Tuning a nanobody against a Kaistella protein

Our target is the T9SS type A sorting domain-containing protein from Kaistella.

Here is the target sequence, which may be one domain of the protein: MALDNIKVYENVLATQNATKSTLKFYPNPVKDILTISDVKEISSYTIFDISGKKVLSNSAKTSKLELNVSQLKPGMYVVKANSDGVLKTFKFIKK

Here is the starting nanobody, with residues numbered sequentially along the chain: EVQLVESGGGLVQAGGSLRLSCVASGINIKHHLTAWYRQPPGNERDWVATILGDYLKYADSVKGRFTVSRDNAKNTLYLQMNSLEPEDTATYYCWDLNYEIWGQGTLVTVSS

In silico complex, binder last:
């Protein structure tokens, strides 16, 4: 793919997310329901396990998202959430 | 240009050691989930080890023999492989989850 937007978009998201994200997530650790909120609309999310496998993914249309993670095995996970056209990444612990 | 470049592969006798390096450029991998995978000849690509911050995780088949680490100043991921066995023969790839990119791989051959 030769789309400059894809490459630049990923770099910008990763760099900007590292320091000053408005995205919040709780509780951490989480047992059943992970809440993800942002000042802008969240349009999609993907959860990856520690090996990088996608374990949950869906579209969304809300600034406050409540995810049922009760079926995930205990461990560390990474979330990529698209909020306001910006891909934001964080990690959480499933208990 | 965003890329991951592995190096350090080669031919080694069983029981020997190798250290693989994965240099990242165009991205900063400090806070990323980064991982090593390997693809044995004629087989699927298998997960080997992950580093995410201070969290380290290993596949059962390599626990106690392999160590993953990261040098943030060099933007480099390492895999120290000790007590190598012929079954460790594979092309080893580094991977960055945050950008979903792979390196091109480095071949490790372990002879008996």
């Amino acid at each position: 793919m030769a789309l400059d937007n894809i490459k630049v978009y990923e770099n910008v998201l990763a760099t900007q997310n590292a320091t000053k994200s408005t995205l919040k997530f709780y509780p951490n650790p989480v047992k059943d329901i992970l809440t993800i909120s942002d000042v802008k609309e969240i349009s999609s999310y993907t959860i990856f396990d520690i090996s990088g496998k996608k374990v949950l993914s869906n579209s969304a249309k809300t600034s406050k998202l409540e995810l049922n993670v009760s079926q995930l095995k205990p461990g560390m996970y990474v979330v990529k959430a698209n909020s306001d056209g910006v891909l934001k990444t964080f990690k959480f612990i499933k208990k | 240009e965003v890329q991951l470049v592995e190096s350090g592969g080669g031919l080694v006798q069983a029981g020997g050691s190798l250290r693989l390096s994965c240099v990242a450029s165009g991205i900063n991998i400090k806070h990323h989930l980064t991982a090593w995978y390997r693809q044995p000849p004629g087989n699927e690509r298998d997960w080997v080890a992950t580093i995410l911050g201070d969290y380290l995780k290993y596949a059962d088949s390599v626990k106690g023999r392999f160590t993953v680490s990261r040098d943030n100043a060099k933007n480099t991921l390492y895999l120290q492989m000790n007590s190598l066995e012929p079954e460790d023969t594979a092309t080893y790839y580094c991977w960055d989850l945050n950008y979903e990119i792979w390196g091109q791989g480095t071949l490790v051959t372990v002879s008996s």

All the structures and binding outcomes we discuss are computed predictions, with nothing measured.

We begin with H31N, in the nanobody's CDR1, where the histidine has no stable contact with the target. The mutant ranks about level with the starting design. The asparagine finds no lasting partner either, which probably explains the indifference. The starting design remains our baseline, meaning the best design so far, on which each new mutant is built.

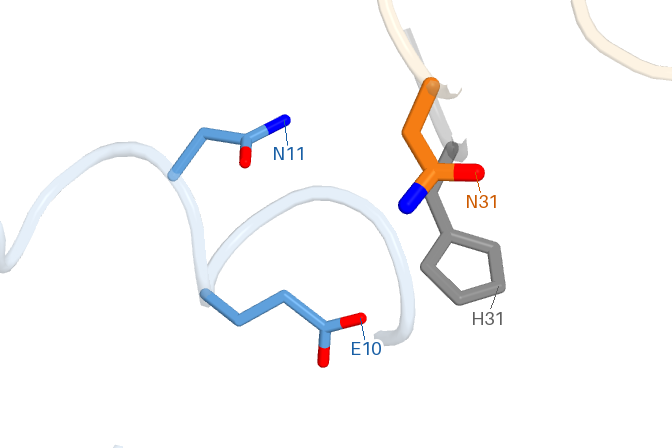
H31N is shown with target E10 and N11, with the old side chain in gray, the new one in orange and target residues in blue. These views use one predicted model apiece and draw its polar contacts as dashes; some don't hold up in repeat predictions, and the text doesn't count them.

Next comes K57Y+N98Y. In CDR2, K57 rests against target I50, and in CDR3, N98 uses its backbone to hydrogen-bond to target K80. This mutant ranks higher, and both changes enter the baseline. Each tyrosine keeps its predecessor's contact, and Y98 also reaches target L87. The pose shifts, bringing binder L97 against target K80 and giving binder E100 a salt bridge to target K54. Aromatic rings plausibly suit the nonpolar isoleucine and leucine, but we cannot divide the credit between the changes.

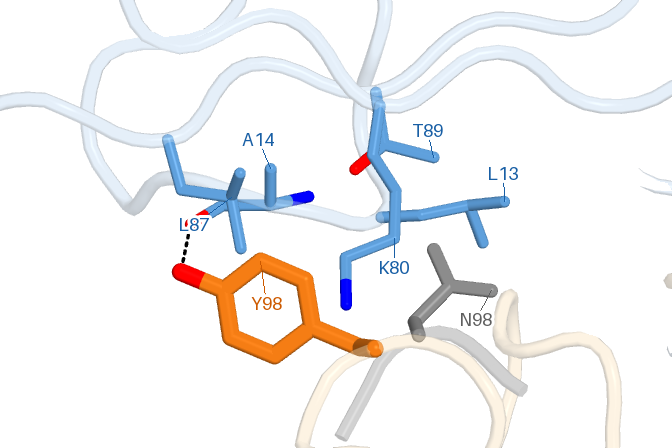
N98Y is shown with target L13, A14, K80, L87 and T89.

Now take H32N+Y57M. H32, in CDR1, has no regular partner on the target, while Y57 lies against target I50. The ranking is essentially unchanged, so we keep the baseline. In a shifted pose, N32 hydrogen-bonds to target Q16, and the methionine still touches I50. Both changes could be neutral, or one could be cancelling the other.

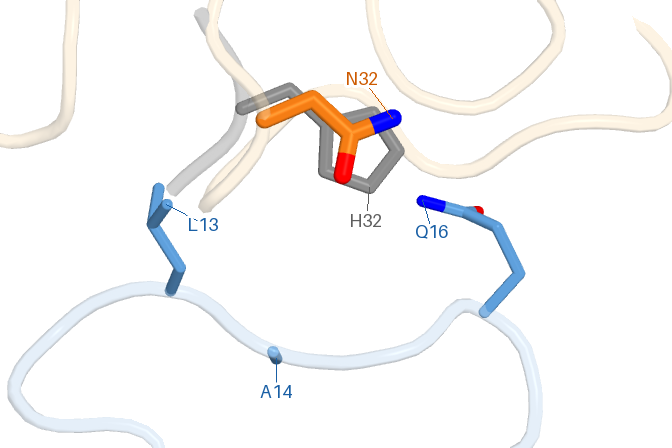
H32N appears with target L13, A14 and Q16.

Y55W+Y57I replaces two CDR2 tyrosines, Y55 touching target M76 and Y57 touching target I50. The pair ranks lower than the baseline. The tryptophan keeps M76 and extends to target K91, and the isoleucine stays on I50. No partner is lost, so the contacts alone do not explain the drop.

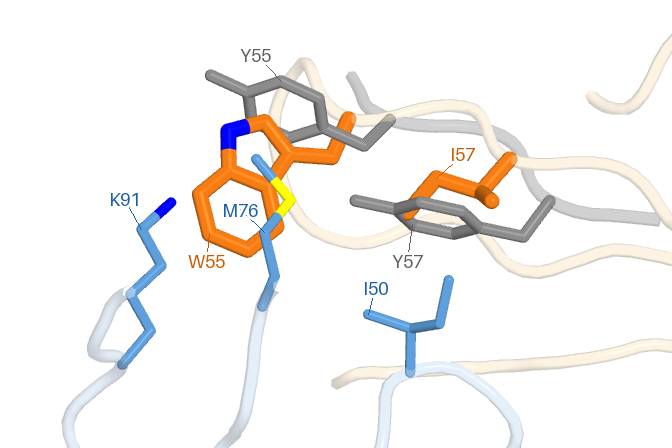
Y55W+Y57I is shown with target I50, M76 and K91.

Back in CDR1, L33P exchanges a leucine that leans on target I50. This one ranks lower. The proline touches target L13 and V78 instead. Losing nonpolar cover over I50 may be the cost, although proline also restricts the backbone and removes its amide hydrogen, which could disturb the local structure.

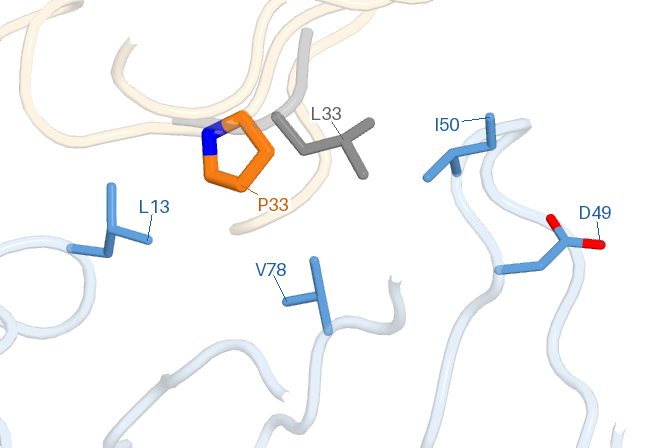
L33P is drawn with target L13, D49, I50 and V78.

In H31N+Y98K, the histidine has no settled contact, while the tyrosine lies on target L87 and bonds through its backbone to target K80. The mutant ranks about the same, and the baseline stands. N31 stays unengaged, and K98 keeps the backbone bond but gives up L87. A backbone bond can survive a change of side chain, and in this baseline the L87 contact seems dispensable.

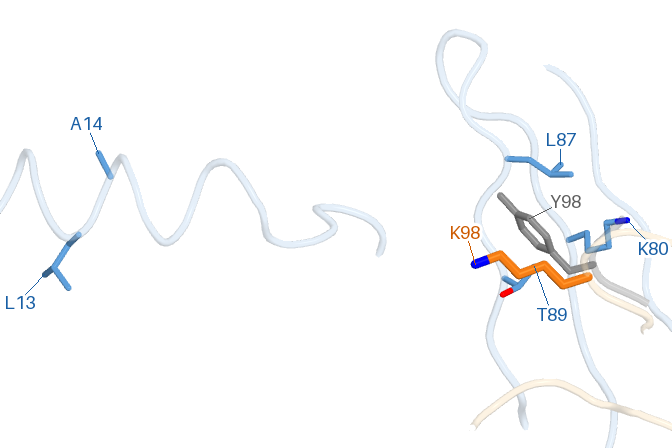
Y98K is shown with target L13, A14, K80, L87 and T89.

For T50I+Y57W, keep in mind that both chains have a residue 50. Binder T50, in CDR2, sits against target I50 and hydrogen-bonds to its backbone, and binder Y57 touches the same isoleucine. The mutant ranks far lower. No reliable pose emerges, so we have no new contacts to read. Isoleucine lacks the threonine's hydroxyl, and both replacements add bulk, so a lost bond, crowding or both could be responsible.

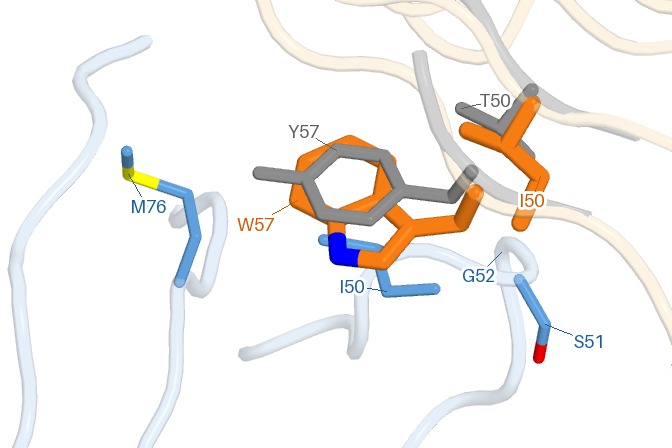
T50I+Y57W is overlaid on the baseline pose, with target I50, S51, G52 and M76.

T50L+L52N changes that same threonine, bonded to target I50, along with CDR2's L52, which contacts target V78 and K91. It ranks far lower than the baseline, and its placement on the target is uncertain. Leucine cannot supply a side-chain hydrogen bond, and asparagine would bring a polar amide to a nonpolar valine. Either mismatch might account for the result.

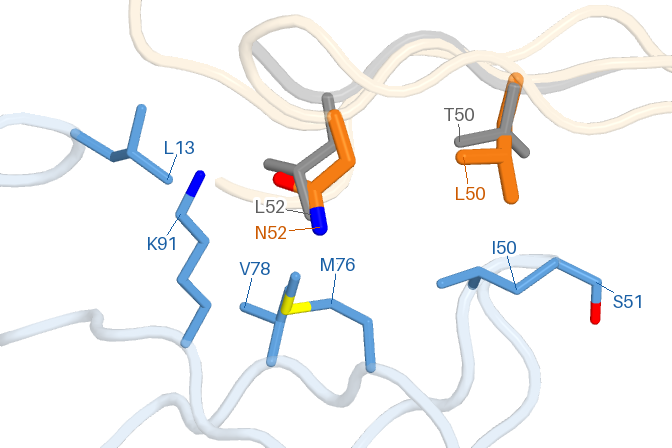
T50L+L52N is overlaid on the baseline pose, with target L13, I50, S51, M76, V78 and K91.

With Y57K+Y98F, the original lysine returns beside target I50, and the tyrosine contacting target K80 and L87 loses its hydroxyl. Together the changes rank lower. K57 still meets I50, while F98 keeps the backbone bond to K80 but trades L87 for target Y9 and T89. As the pose moves, binder Y55 gains contact with I50 and framework W47 loses it. That rearrangement may be the penalty, though we cannot assign it to one change.

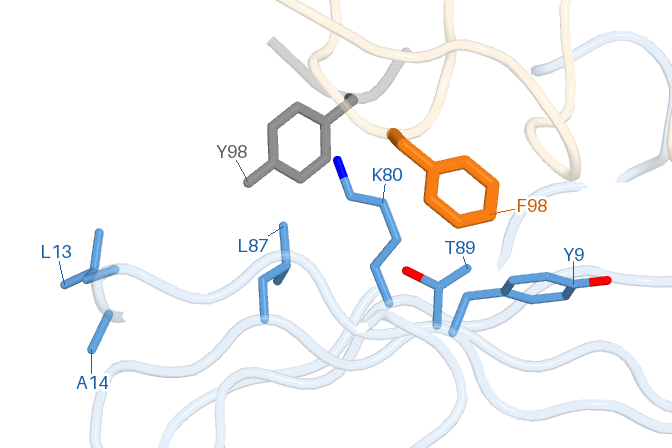
Y98F appears with target Y9, L13, A14, K80, L87 and T89.

Now we see H32N alone, at a histidine that has no persistent contact with the target. It ranks far higher and becomes the baseline. N32 has no persistent contact either, but the pose shifts: binder Y98 gains a hydrogen bond to the backbone of target L87, and L97 no longer packs against target K80. The benefit seems indirect, perhaps through the shape of CDR1, and the contacts do not fully explain its size. Since H32N+Y57M only drew level, the methionine apparently cancels this gain.

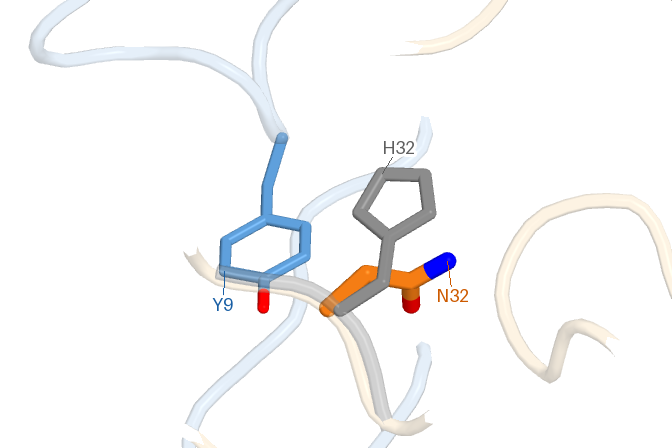
H32N is shown with target Y9, with the previous binder overlaid on the new pose.

Y98L acts on a tyrosine that now lies across target L87 and T89, bonds to the L87 backbone, and bonds through its own backbone to target K80. The leucine mutant ranks lower. Of those contacts, only the K80 bond survives. Lysine was tolerated here on the earlier baseline, so the tyrosine may matter more now that its side chain is more fully engaged.

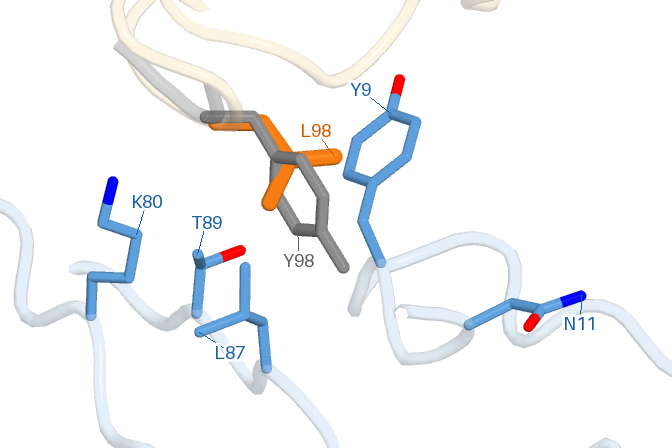
Y98L is drawn with target Y9, N11, K80, L87 and T89.

Consider L52F+Y55F. In the baseline, L52 touches target V78 and K91, and Y55 touches target M76 and K91. This mutant ranks far lower. F52 retains the leucine's partners, but F55 only grazes M76 and K91, and a shift in pose brings binder Y57 onto M76. Extra bulk at 52 or the missing hydroxyl at 55 could be at fault, and this pair cannot tell us which.

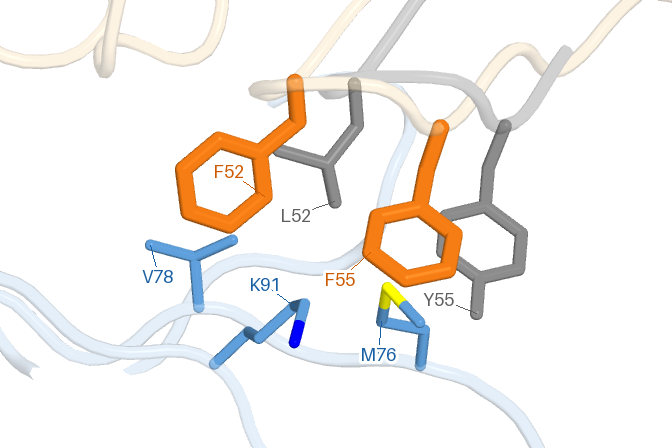
L52F+Y55F is shown with target M76, V78 and K91.

N28T+Y57K combines a CDR1 asparagine that has no steady partner with the tyrosine resting on target I50. The combination ranks far lower. T28 remains unengaged and K57 still touches I50, but the nanobody resettles: its Y55 picks up I50, its W47 leaves I50, and its L52 leaves target V78. We saw the same exchange of W47 for Y55 with Y57K+Y98F, which suggests that Y57 helps set the pose, although neither mutant isolates it.

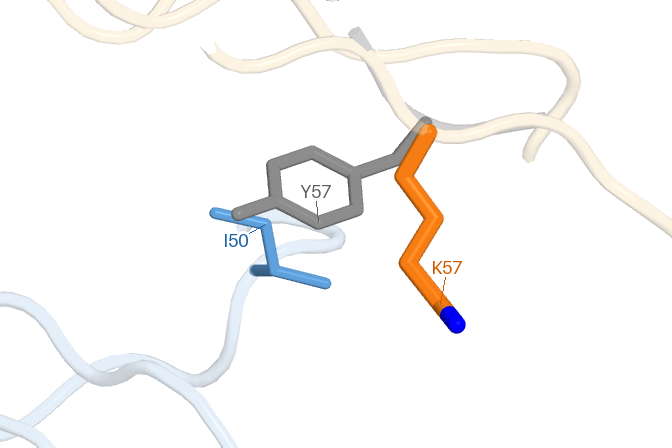
Y57K is shown with target I50, with the baseline binder overlaid on the mutant's pose.

E100L takes us to a CDR3 glutamate that touches target F48 and forms salt bridges with target K54 and K80. The mutant ranks far lower, with no trustworthy model of the complex. Leucine might suit the phenylalanine, but it offers the positively charged lysines no countercharge. Because this is a single change, we can reasonably infer that the glutamate, probably through its charge, is important to predicted binding.

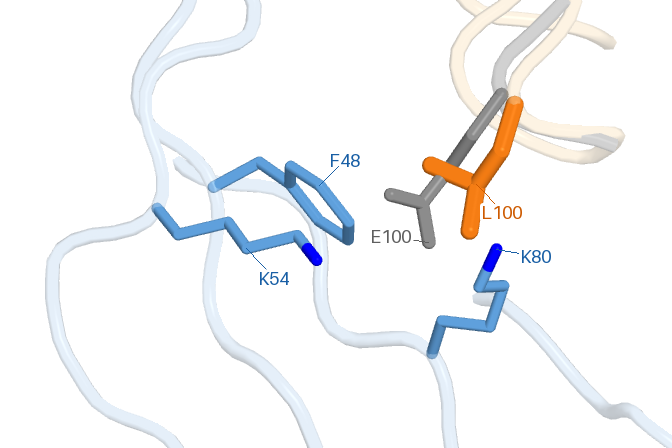
E100L is overlaid on the baseline pose, with target F48, K54 and K80.

Here is L52F by itself, replacing the leucine that meets target V78 and K91. It ranks far lower than the baseline. The ring keeps both partners, and in the altered pose binder Y57, L97 and Y98 gain packing against target M76, K80 and Q16, respectively. So added contacts need not mean a better design. The larger ring may push the nanobody into a poorer fit, and it is enough to cause a large drop without Y55F.

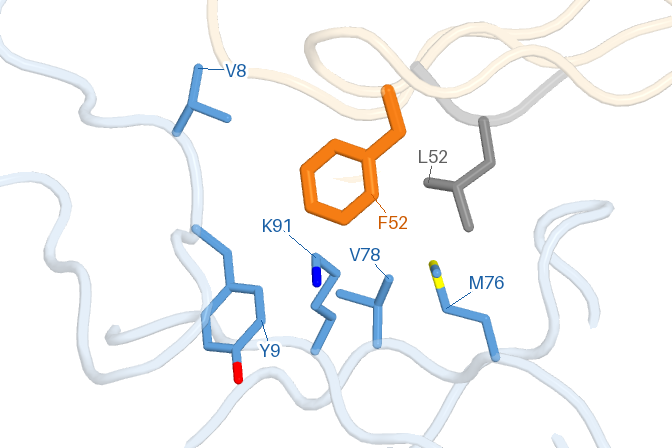
L52F appears with target V8, Y9, M76, V78 and K91.

In N28W+W95S, N28 has no lasting target contact, while W95, in CDR3, lies over target F48 and G52. This pair ranks far lower, and the prediction settles on no dependable pose. Glycine leaves room for a broad ring to approach, and a small serine could hardly cover the same surface. Losing W95 is the likelier cause, but the new tryptophan at 28 could contribute.

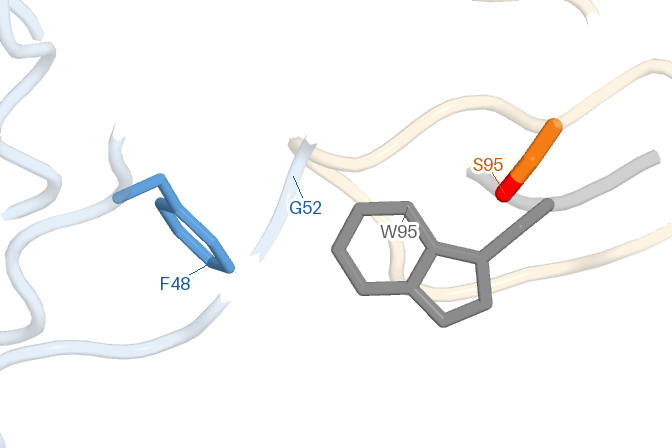
W95S is drawn with target F48 and G52.

Y57R+Y98S replaces the tyrosine on target I50 and the tyrosine that engages target K80, L87 and T89. The mutant ranks far lower. Arginine still reaches I50, while serine holds only the backbone bond to K80. The pose changes too: binder L52 moves from target V78 to M76, Y55 gains I50, and W95 and E100 both lose target F48. One or both tyrosines may therefore help position the rest of the interface.

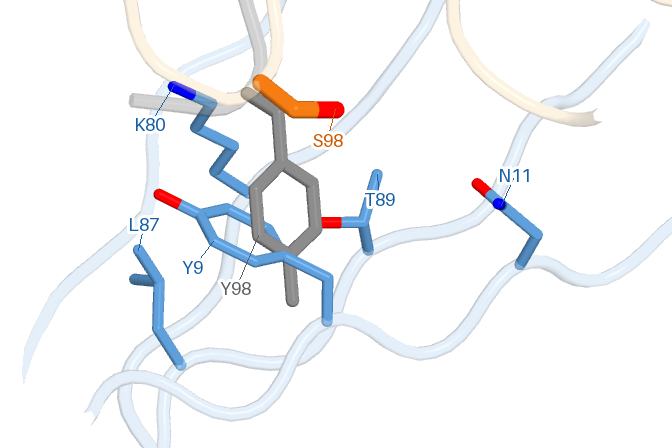
Y98S is shown with target Y9, N11, K80, L87 and T89.

Y55K+Y98S makes the same change beside target K80, L87 and T89, and also replaces the tyrosine on target M76 and K91. This mutant ranks lower. K55 finds no stable partner, perhaps because K91 repels it, and the S98 backbone bonds to target Y9 and K80. With the shift in pose, binder H31 meets target A14 and binder Y99 meets Y9, while W95 loses target F48. The new contacts apparently do not make up for the lost aromatic packing.

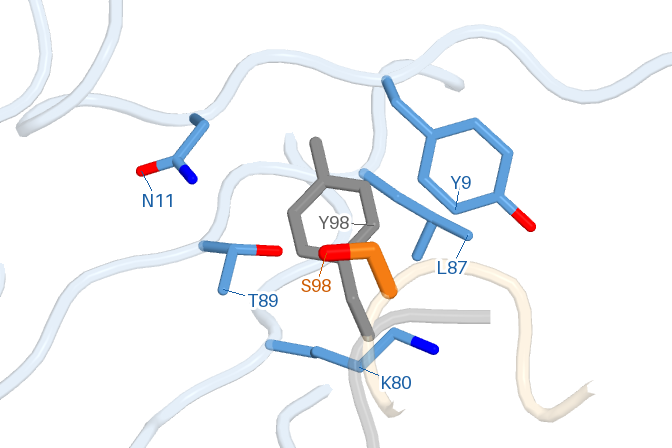
Y98S in this mutant is drawn with target Y9, N11, K80, L87 and T89.

T50H+L52V alters the threonine bonded to the backbone of target I50 and the leucine against target V78 and K91. It ranks far lower and yields no convincing pose. Histidine can form hydrogen bonds but may be too large here, and valine may be too short to reach the leucine's partners. We cannot separate these effects.

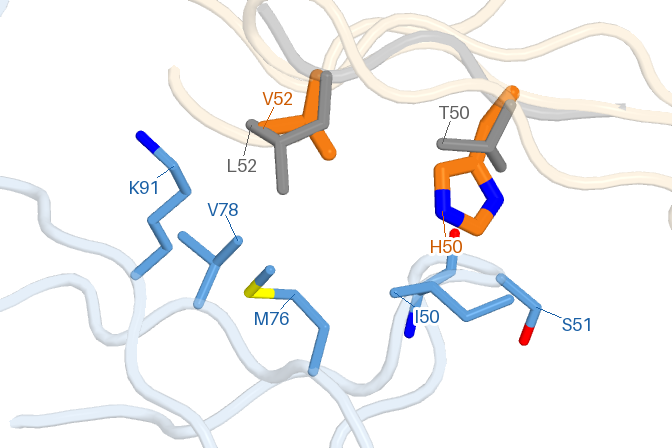
T50H+L52V is overlaid on the baseline pose, with target I50, S51, M76, V78 and K91.

The best design overall is therefore H32N+K57Y+N98Y. It ranks far higher than the starting nanobody, and its interface is predicted with confidence.

Here is its sequence: EVQLVESGGGLVQAGGSLRLSCVASGINIKHNLTAWYRQPPGNERDWVATILGDYLYYADSVKGRFTVSRDNAKNTLYLQMNSLEPEDTATYYCWDLYYEIWGQGTLVTVSS

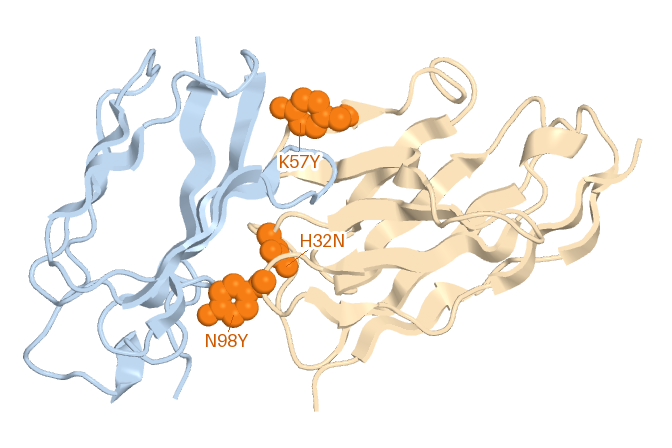
The whole final complex is shown with the target in pale blue, the binder in pale orange and the side chains that differ from the start as orange spheres.

So what does this target want from a binder? Around the target loop bearing I50 and S51, the predictions favor nonpolar cover combined with hydrogen bonds to the backbone. Binder L33, W47, T50 and Y57 surround I50, while T50 and framework Y37 bond to the backbones of I50 and S51. Tyrosine is the favored residue at 57. A small hydroxyl-bearing side chain looks safest at binder position 50, although it was never changed alone.

On the target's strands, the predictions favor leucine at binder position 52, against V78 and K91, and keeping Y55 against M76 and K91. In CDR3, they favor the nonpolar W95 and L97 over target F48, and a tyrosine at 98 reaching target L87 and T89. The backbones of 97 and 98 bond to target K80, and a negative charge at 100 pairs with target K54 and K80. Asparagine is favored at binder position 32, even without a stable contact of its own.

The predictions argue against proline at 33, phenylalanine at 52, leucine at 98 and a nonpolar replacement for E100. With less certainty, because the changes came in pairs, they also argue against larger side chains at 50, a positive charge at 55 or 57, and a small residue in place of W95.